User: Which surface of the DUF4936 domain-containing protein from Burkholderiales does this nanobody cover?

Target: MSDDFAALTATLPRSLFVYYRVPLAHQAAAREAINEIQQRLHEEHPGLTTRLMQRADTLEGSPEATWMEVYEHPNGVNAACEARLRDLADALPQGLIGARHVETFCPMASGL

Starting nanobody: QVQLVESGGGLVQAGGSLRLSCAASGSILRFYNIGWYRQAPGKQRELVAAILSSGRAIYADSVKGRFTLSRDNAKNTVYLQMNSLKPEDTAVYYCNVKKGQQYWGQGTQVTVSS

Predicted complex (target, then binder):
């Protein structure tokens, strides 16, 4: 049986993890804006999975929340999807959310 | 280059209403990144209302239900209807357009007396 390790890194599905601070004063407005972005991406990229999460251990009374957007696809999040997300996020109203931090991850290969 | 001119500010009693206008130059047909911001003396500029890419308006919590944002594409103008005004709404109001870079107007003063 041939070993498929040579193709492993080229075929590992990338996922995007995007986090930022959100002032409590516009959480509802930010929620609407992010929901619209994610809905648009769903329509444009069949099979894309999206989530919007909030940091669970935020201290009570904090003036800001921390949110995490998660983007996953069985074949990995491709460059077109990532570029589209960036364009849609750049169109957000100034100051609605804090600076976006993007991290990319793939599954760990077995035995690495 | 985009130029923005705010108008409609003034002095009003608490509970009153004002309508702000932001007229844009350059025959720009759509402003998907139009927002209203305000800055009170000694405070940071804050978002008041904005238009999402879908065309839906969003609002800061402190003004939701009292302020209404609308757009007239034929006149290249955005309006902010401000009702039930409170002294804490006193500020200079600016419109902002983001089209690659940000463009700001000169501002219009709104003063709400108690």
């Amino acid at each position: 049986m041939s070993d498929d390790f040579a193709a492993l890194t080229a075929t590992l599905p990338r996922s995007l993890f995007v986090y930022y601070r959100v002032p409590l004063a516009h959480q509802a407005a930010a929620r609407e804006a992010i929901n619209e972005i994610q809905q648009r991406l769903h329509e444009e990229h069949p099979g894309l999975t999206t989530r919007l999460m909030q940091r669970a251990d935020t201290l009570e009374g904090s003036p800001e929340a921390t949110w995490m957007e998660v983007y996953e696809h069985p074949n990995g999040v491709n460059a077109a999807c990532e570029a589209r997300l960036r364009d849609l996020a750049d169109a957000l109203p100034q100051g609605l959310i804090g600076a976006r931090h993007v991290e990319t991850f793939c599954p760990m290969a077995s035995g690495l | 280059q985009v130029q923005l001119v705010e108008s409609g500010g003034g002095l009003v009693q608490a509970g009153g209403s004002l309508r702000l206008s932001c007229a844009a130059s350059g025959s720009i047909l759509r402003f998907y990144n139009i927002g209203w911001y305000r800055q009170a003396p000694g405070k940071q500029r804050e978002l008041v209302a904005a238009i999402l890419s879908s065309g839906r308006a969003i609002y800061a919590d402190s003004v939701k239900g009292r302020f209404t944002l609308s757009r007239d594409n034929a006149k290249n103008t955005v309006y902010l209807q401000m009702n039930s005004l409170k002294p804490e709404d006193t500020a200079v109001y600016y419109c902002n357009v983001k089209k690659g870079q940000q463009y700001w107007g000169q501002g219009t003063q709104v003063t709400v007396s108690s």

Reply: It covers a helical face bearing the target's Ala29, Glu32, Ala33 and Glu36, the nearby loop residue Ala25, and a stretch from Asp90 to Leu96 that passes from helix into loop. All structures and outcomes here are computed, not measured. Numbering is sequential along each chain, with no antibody scheme.

User: The starting nanobody is the current lead. Its CDR2 Leu52 rests against target Ala33 and Pro93, while Arg56 forms salt bridges with target Glu32 and Glu36. How does Leu52Gly/Arg56Ser rate?

Reply: Very harmful, most likely. No reliable binding pose emerges. Shrinking both side chains probably strips away too much contact, though neither substitution can be blamed individually.

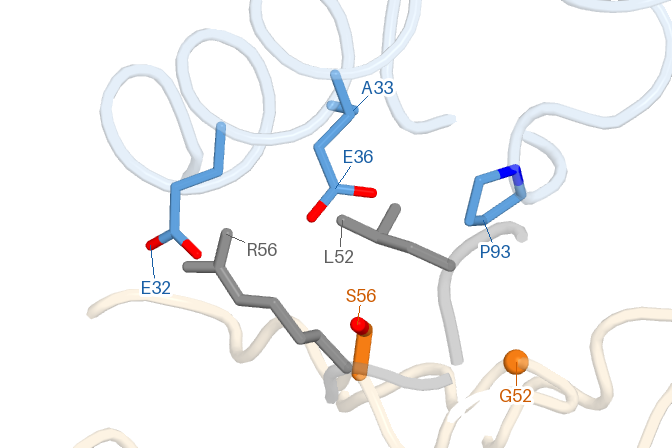
Leu52Gly/Arg56Ser overlaid on the lead's pose near target Glu32, Ala33, Glu36 and Pro93, with old side chains gray, new ones orange and target residues blue. Throughout, dashed lines are the polar contacts of just the one model drawn; only those that persist from model to model count as bonds in the text.

User: Binder Ala50, in CDR2, sits against target Pro93. What's the outcome of Ala50Pro?

Reply: A large predicted reduction in binding, with no dependable pose. Proline lacks a backbone NH and restricts the chain, which may distort the strand facing Pro93.

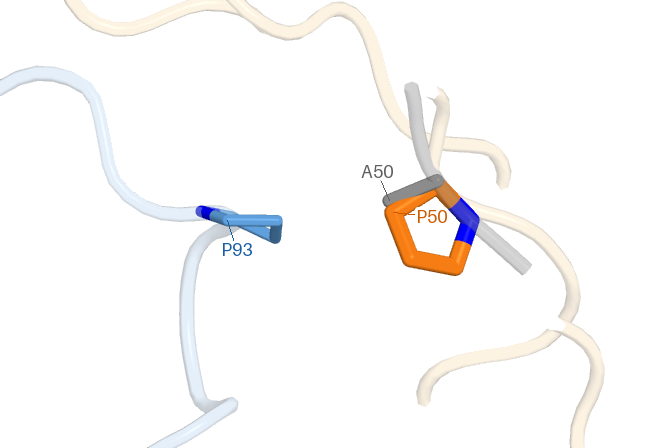
Ala50Pro beside target Pro93.

User: CDR2's Ser54 hydrogen-bonds to target Glu36. How does the Ser54Arg variant compare with the current lead?

Reply: It is predicted to bind more weakly, and its placement is uncertain. Arginine could pair with glutamate, but may be too long to replace serine's close hydrogen bond.

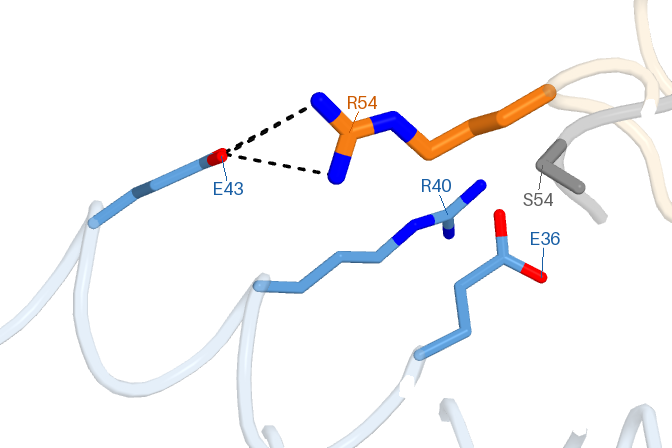
Ser54Arg with target Glu36, Arg40 and Glu43.

User: In CDR3, Lys98 hydrogen-bonds to the backbone of target Asp90, and Gln102 both hydrogen-bonds to and lies against target Gln94. True or false: Lys98His/Gln102Asn would boost affinity.

Reply: False; predicted affinity falls sharply, and no convincing complex forms. Both replacements are shorter and may fail to reach their partners, but their effects can't be separated.

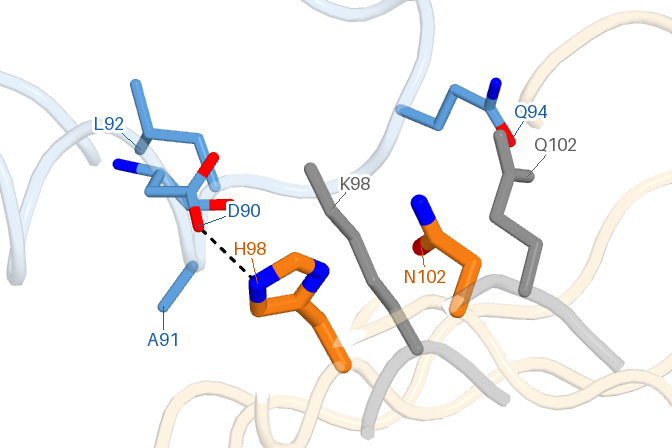
Lys98His/Gln102Asn with target Asp90, Ala91, Leu92 and Gln94.

User: Ser53 in CDR2 only grazes target Glu36 and Arg40. Is the binder worse after Ser53Arg?

Reply: Yes, it is expected to bind far worse, with no settled pose. A bulky cation may crowd this edge or be repelled by the target's Arg40.

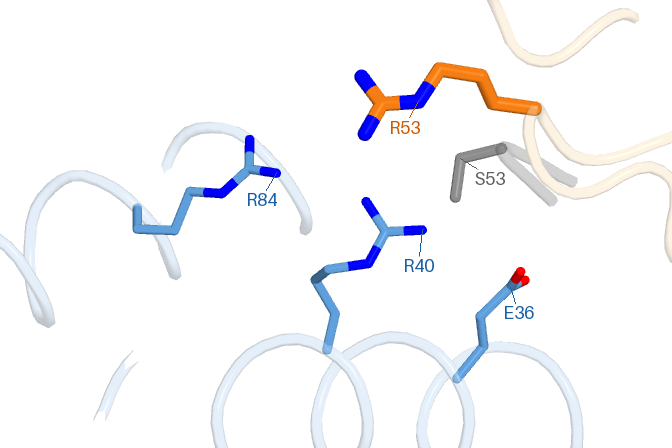
Ser53Arg near target Glu36, Arg40 and Arg84.

User: Binder Leu52 contacts target Ala33 and Pro93, and Ser54 bonds to target Glu36. How would you rate Leu52Met/Ser54Leu?

Reply: Strongly harmful, most likely, and the pose is unreliable. Leucine cannot supply serine's hydrogen bond, and flexible methionine may fit less snugly. Either could be responsible.

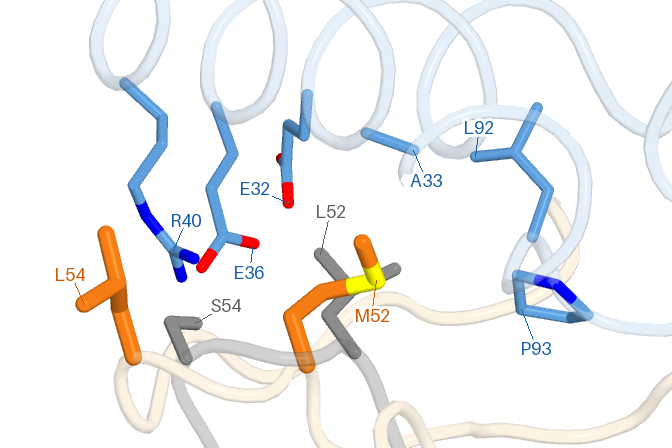
Leu52Met/Ser54Leu among target Glu32, Ala33, Glu36, Arg40, Leu92 and Pro93.

User: Binder Arg56 makes salt bridges to target Glu32 and Glu36. What comes of Arg56Leu?

Reply: A predicted improvement, making this the current lead. Leu56 lies against both glutamates, and framework Leu47 gains contact with target Pro93. Exposed salt bridges often contribute little because water competes for the charges, so covering the glutamates' carbon stems may be worth more.

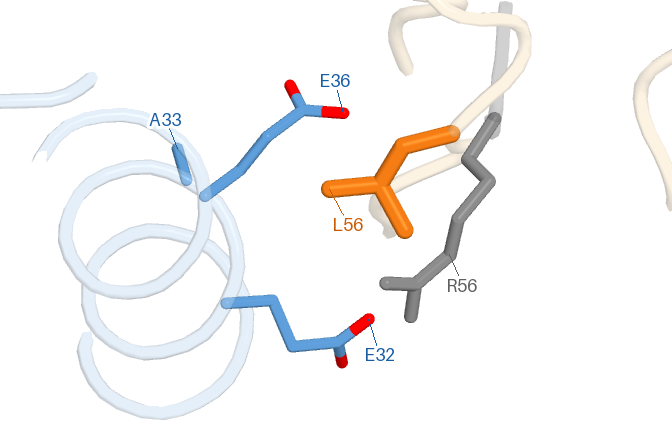
Arg56Leu against target Glu32, Ala33 and Glu36.

User: CDR2's Tyr59 brushes target Ala29, while binder Gln102 hydrogen-bonds to and rests on target Gln94. How does Tyr59Ser/Gln102Val compare with the current lead?

Reply: It binds more weakly in the prediction. Ser59 still brushes Ala29, but Val102 has no polar group for the hydrogen bond and scarcely reaches Gln94. That loss is a plausible cause, although removing the tyrosine may also matter.

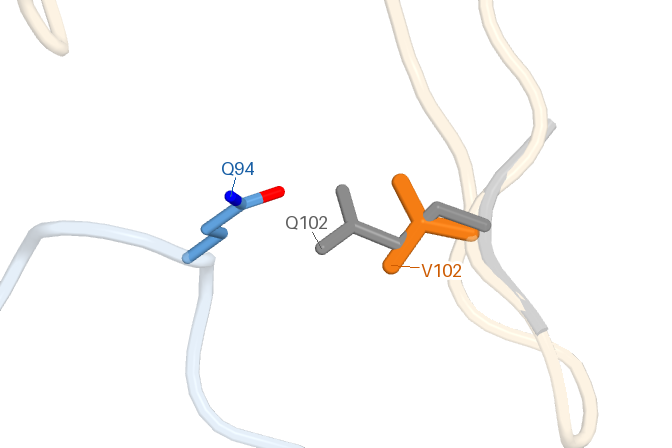
Gln102Val beside target Gln94.

User: Ile34 in CDR1 makes no consistent target contact, and Ala57 in CDR2 just skims target Glu32. True or false: Ile34Val/Ala57Gly would raise affinity.

Reply: True, predicted affinity goes up, and both substitutions join Leu56 in the current lead. Val34 remains out of steady contact and Gly57 still skims Glu32, so the contacts don't explain the gain. The loops may settle differently, but neither substitution can be credited alone.

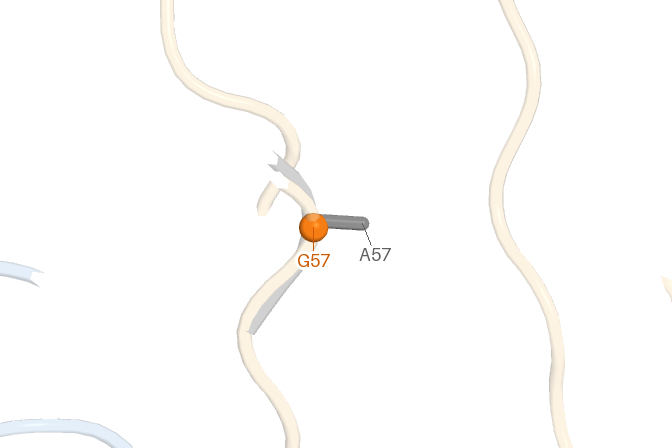
Ala57Gly, with no target residue near enough to draw.

User: Binder Tyr59 has only a glancing contact with target Ala29. Does Tyr59Leu make a worse binder?

Reply: Yes, much worse by prediction, with no trustworthy pose. So light a contact hardly explains this. Tyrosine may support the nanobody's own structure, though the earlier variant containing Ser59 does keep its pose.

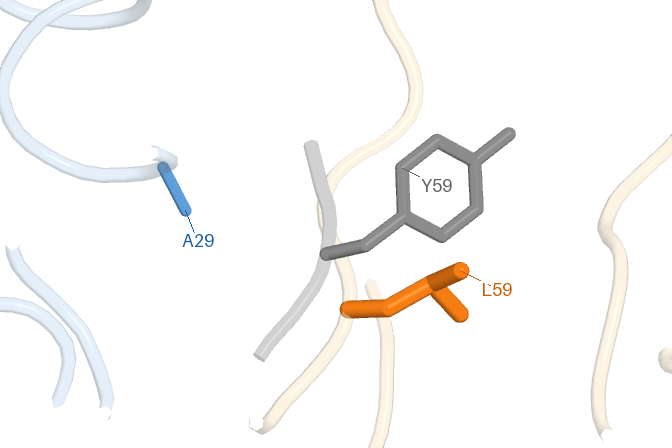
Tyr59Leu near target Ala29.

User: Binder Ser54 donates a hydrogen bond to target Glu36. How does Ser54Asp rate?

Reply: Very harmful, most likely; the nanobody finds no clear placement. Aspartate replaces the donor with a negative charge, which Glu36 probably repels.

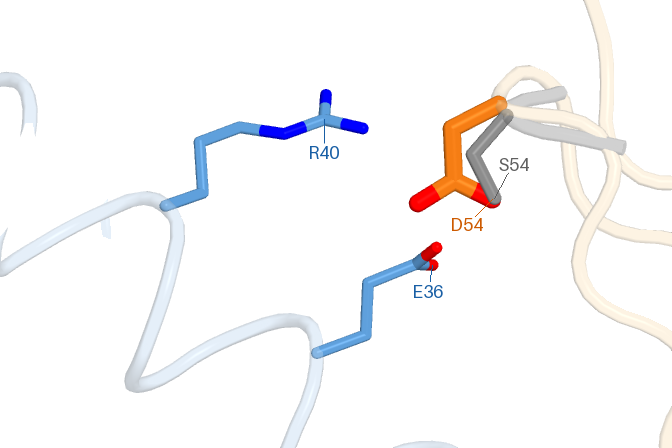
Ser54Asp overlaid on the lead's pose, with target Glu36 and Arg40.

User: And what's the outcome of Ser54Lys, at that same bond to target Glu36?

Reply: A steep reduction in predicted binding, again without a reliable pose. Since both charges fare poorly here, the position seems to need a small, neutral hydrogen-bond donor.

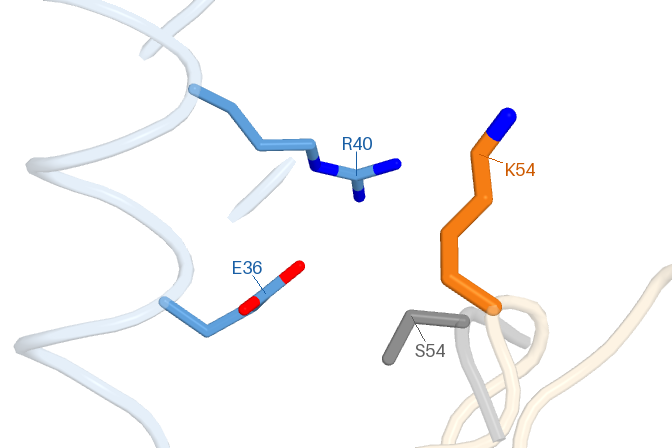
Ser54Lys with target Glu36 and Arg40.

User: Binder Leu52 lies against target Pro93, and Leu56 covers target Glu32 and Glu36. How does Leu52Asp/Leu56Thr compare with the current lead?

Reply: It is modelled as binding far more weakly, with no well-defined complex. Aspartate brings charge to a nonpolar patch and threonine offers less covering surface. Both are plausible causes.

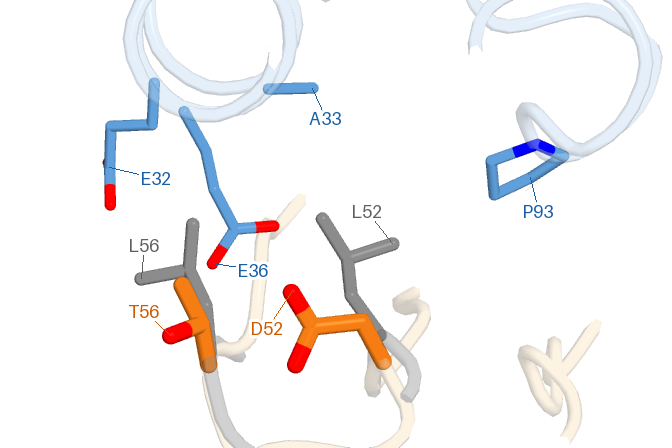
Leu52Asp/Leu56Thr overlaid on the lead's pose, with target Glu32, Ala33, Glu36 and Pro93.

User: Binder Leu56 rests on those two target glutamates. True or false: Leu56Ile would strengthen binding.

Reply: False; predicted affinity drops heavily, and the pose becomes uncertain. Isoleucine is similarly hydrophobic but branches closer to the backbone, which suggests that shape matters here.

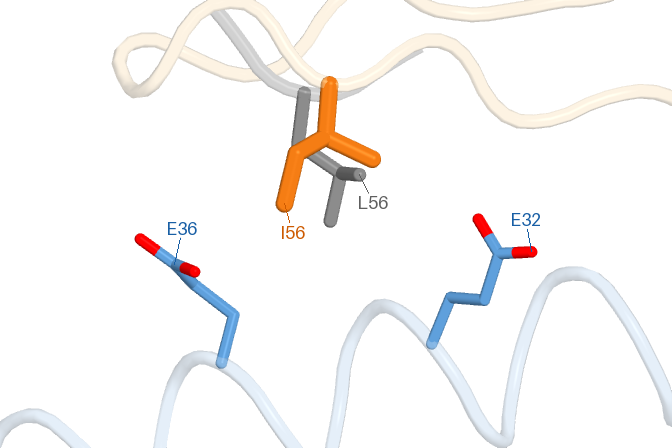
Leu56Ile beside target Glu32 and Glu36.

User: CDR2's Ile58 nestles against target Ala29 and Leu96, and binder Lys98 bonds to the backbone of target Asp90. Is the binder worse after Ile58Tyr/Lys98Arg?

Reply: Yes, it is predicted to bind far worse, and no credible pose remains. Tyrosine may overfill the space, or arginine's broad tip may suit the backbone bond poorly. This trial can't distinguish them.

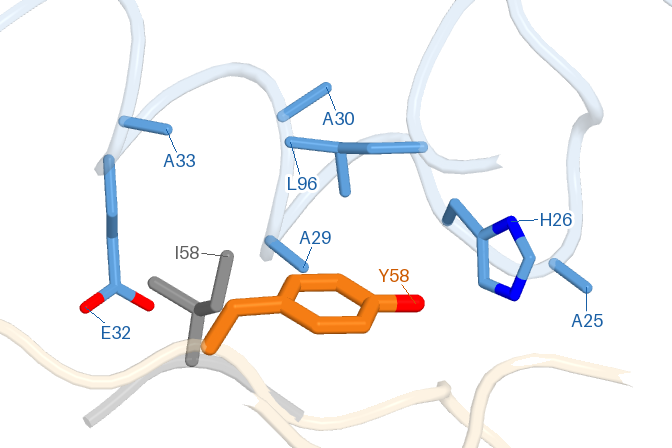
Ile58Tyr overlaid on the lead's pose, with target residues including Ala29, Glu32, Ala33 and Leu96.

User: CDR1's Asn33 now hydrogen-bonds to the backbone of target Ala91, and binder Gln102 to target Gln94. How would you rate Asn33Asp/Gln102Lys?

Reply: Severely harmful, most likely, with no dependable pose. Aspartate cannot donate a hydrogen bond to a backbone carbonyl, and lysine cannot accept one as glutamine can. Losing either amide could account for it.

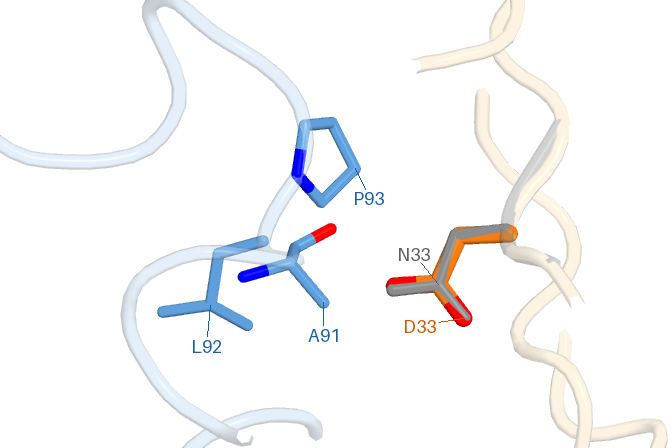
Asn33Asp overlaid on the lead's pose, with target Ala91, Leu92 and Pro93.

User: Binder Ile58 contacts target Ala29 and Leu96. What's the outcome of Ile58Leu?

Reply: An improvement in predicted binding, so it is carried into the current lead. Leu58 keeps the contact with Ala29 and trades Leu96 for target Ala33. Branching farther from the backbone probably lets it settle onto the flat patch these alanines make on the helix.

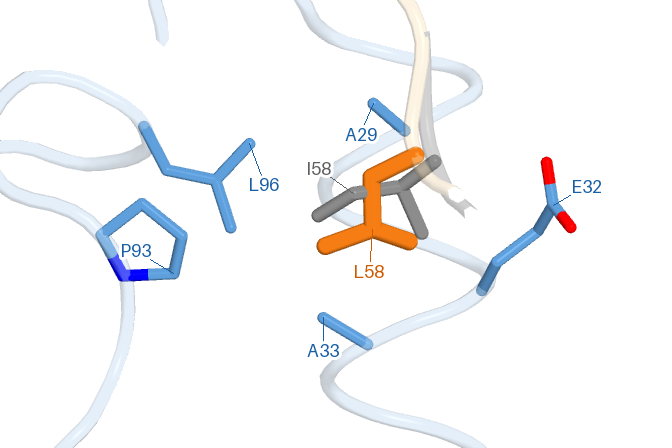
Ile58Leu among target Ala29, Glu32, Ala33, Pro93 and Leu96.

User: Binder Lys98 hydrogen-bonds to the backbone of target Asp90. How does Lys98Pro compare with the current lead?

Reply: It is expected to bind more weakly. Pro98 rests against target Ala91, but the bond to Asp90 disappears, as does the one between binder Gln102 and target Gln94. Proline may reshape CDR3, with its new packing too little to repay two hydrogen bonds.

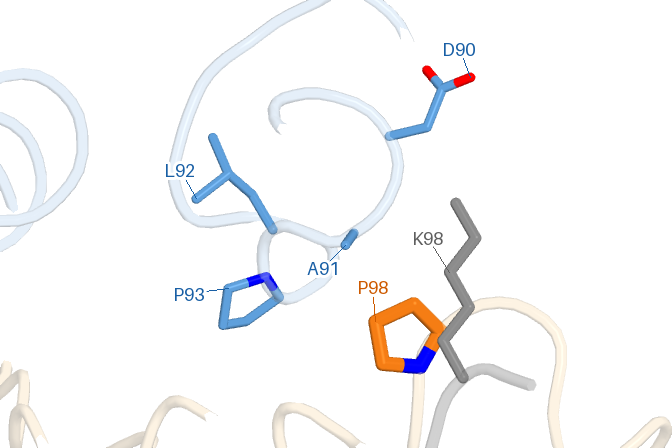
Lys98Pro with target Asp90, Ala91, Leu92 and Pro93.

User: Which design is best overall?

Reply: The one carrying Ile34Val/Arg56Leu/Ala57Gly/Ile58Leu. It is predicted to bind far better than the starting nanobody, and its interface is modelled with confidence.

Final nanobody: QVQLVESGGGLVQAGGSLRLSCAASGSILRFYNVGWYRQAPGKQRELVAAILSSGLGLYADSVKGRFTLSRDNAKNTVYLQMNSLKPEDTAVYYCNVKKGQQYWGQGTQVTVSS

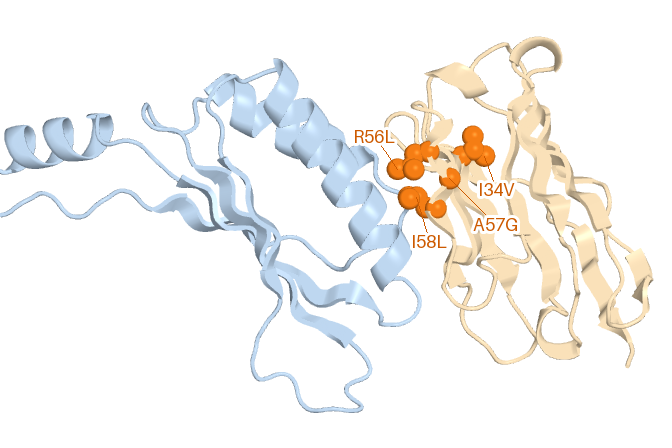
The whole final complex, with the target pale blue, the binder pale orange and side chains that differ from the start as orange spheres.

User: What does this target want from a binder?

Reply: The predictions favor closely fitted nonpolar side chains bordered by hydrogen bonds. On the target's helix, they favor binder Leu56 over Glu32 and Glu36, Leu58 on Ala29 and Ala33, and small, neutral Ser54 bonding to Glu36. Binder Leu47, Ala50 and Leu52 surround target Pro93. Val34 and Gly57 are favored as a pair, for unclear reasons.

Along the target's helix-to-loop stretch, the favored design keeps polar side chains with enough reach: Lys98 to the Asp90 backbone, Asn33 to the Ala91 backbone and Gln102 to Gln94. Framework Tyr37, Asp61 and Lys64 engage target Gln94, Ala25 and Glu32 respectively, though no trial tests them.

The predictions argue against charge at binder position 54, arginine at 53, proline at 50 or 98, leucine at 59, and isoleucine in place of leucine at 56 or 58. Even beside the target's glutamates, they favor a good fit over added positive charge.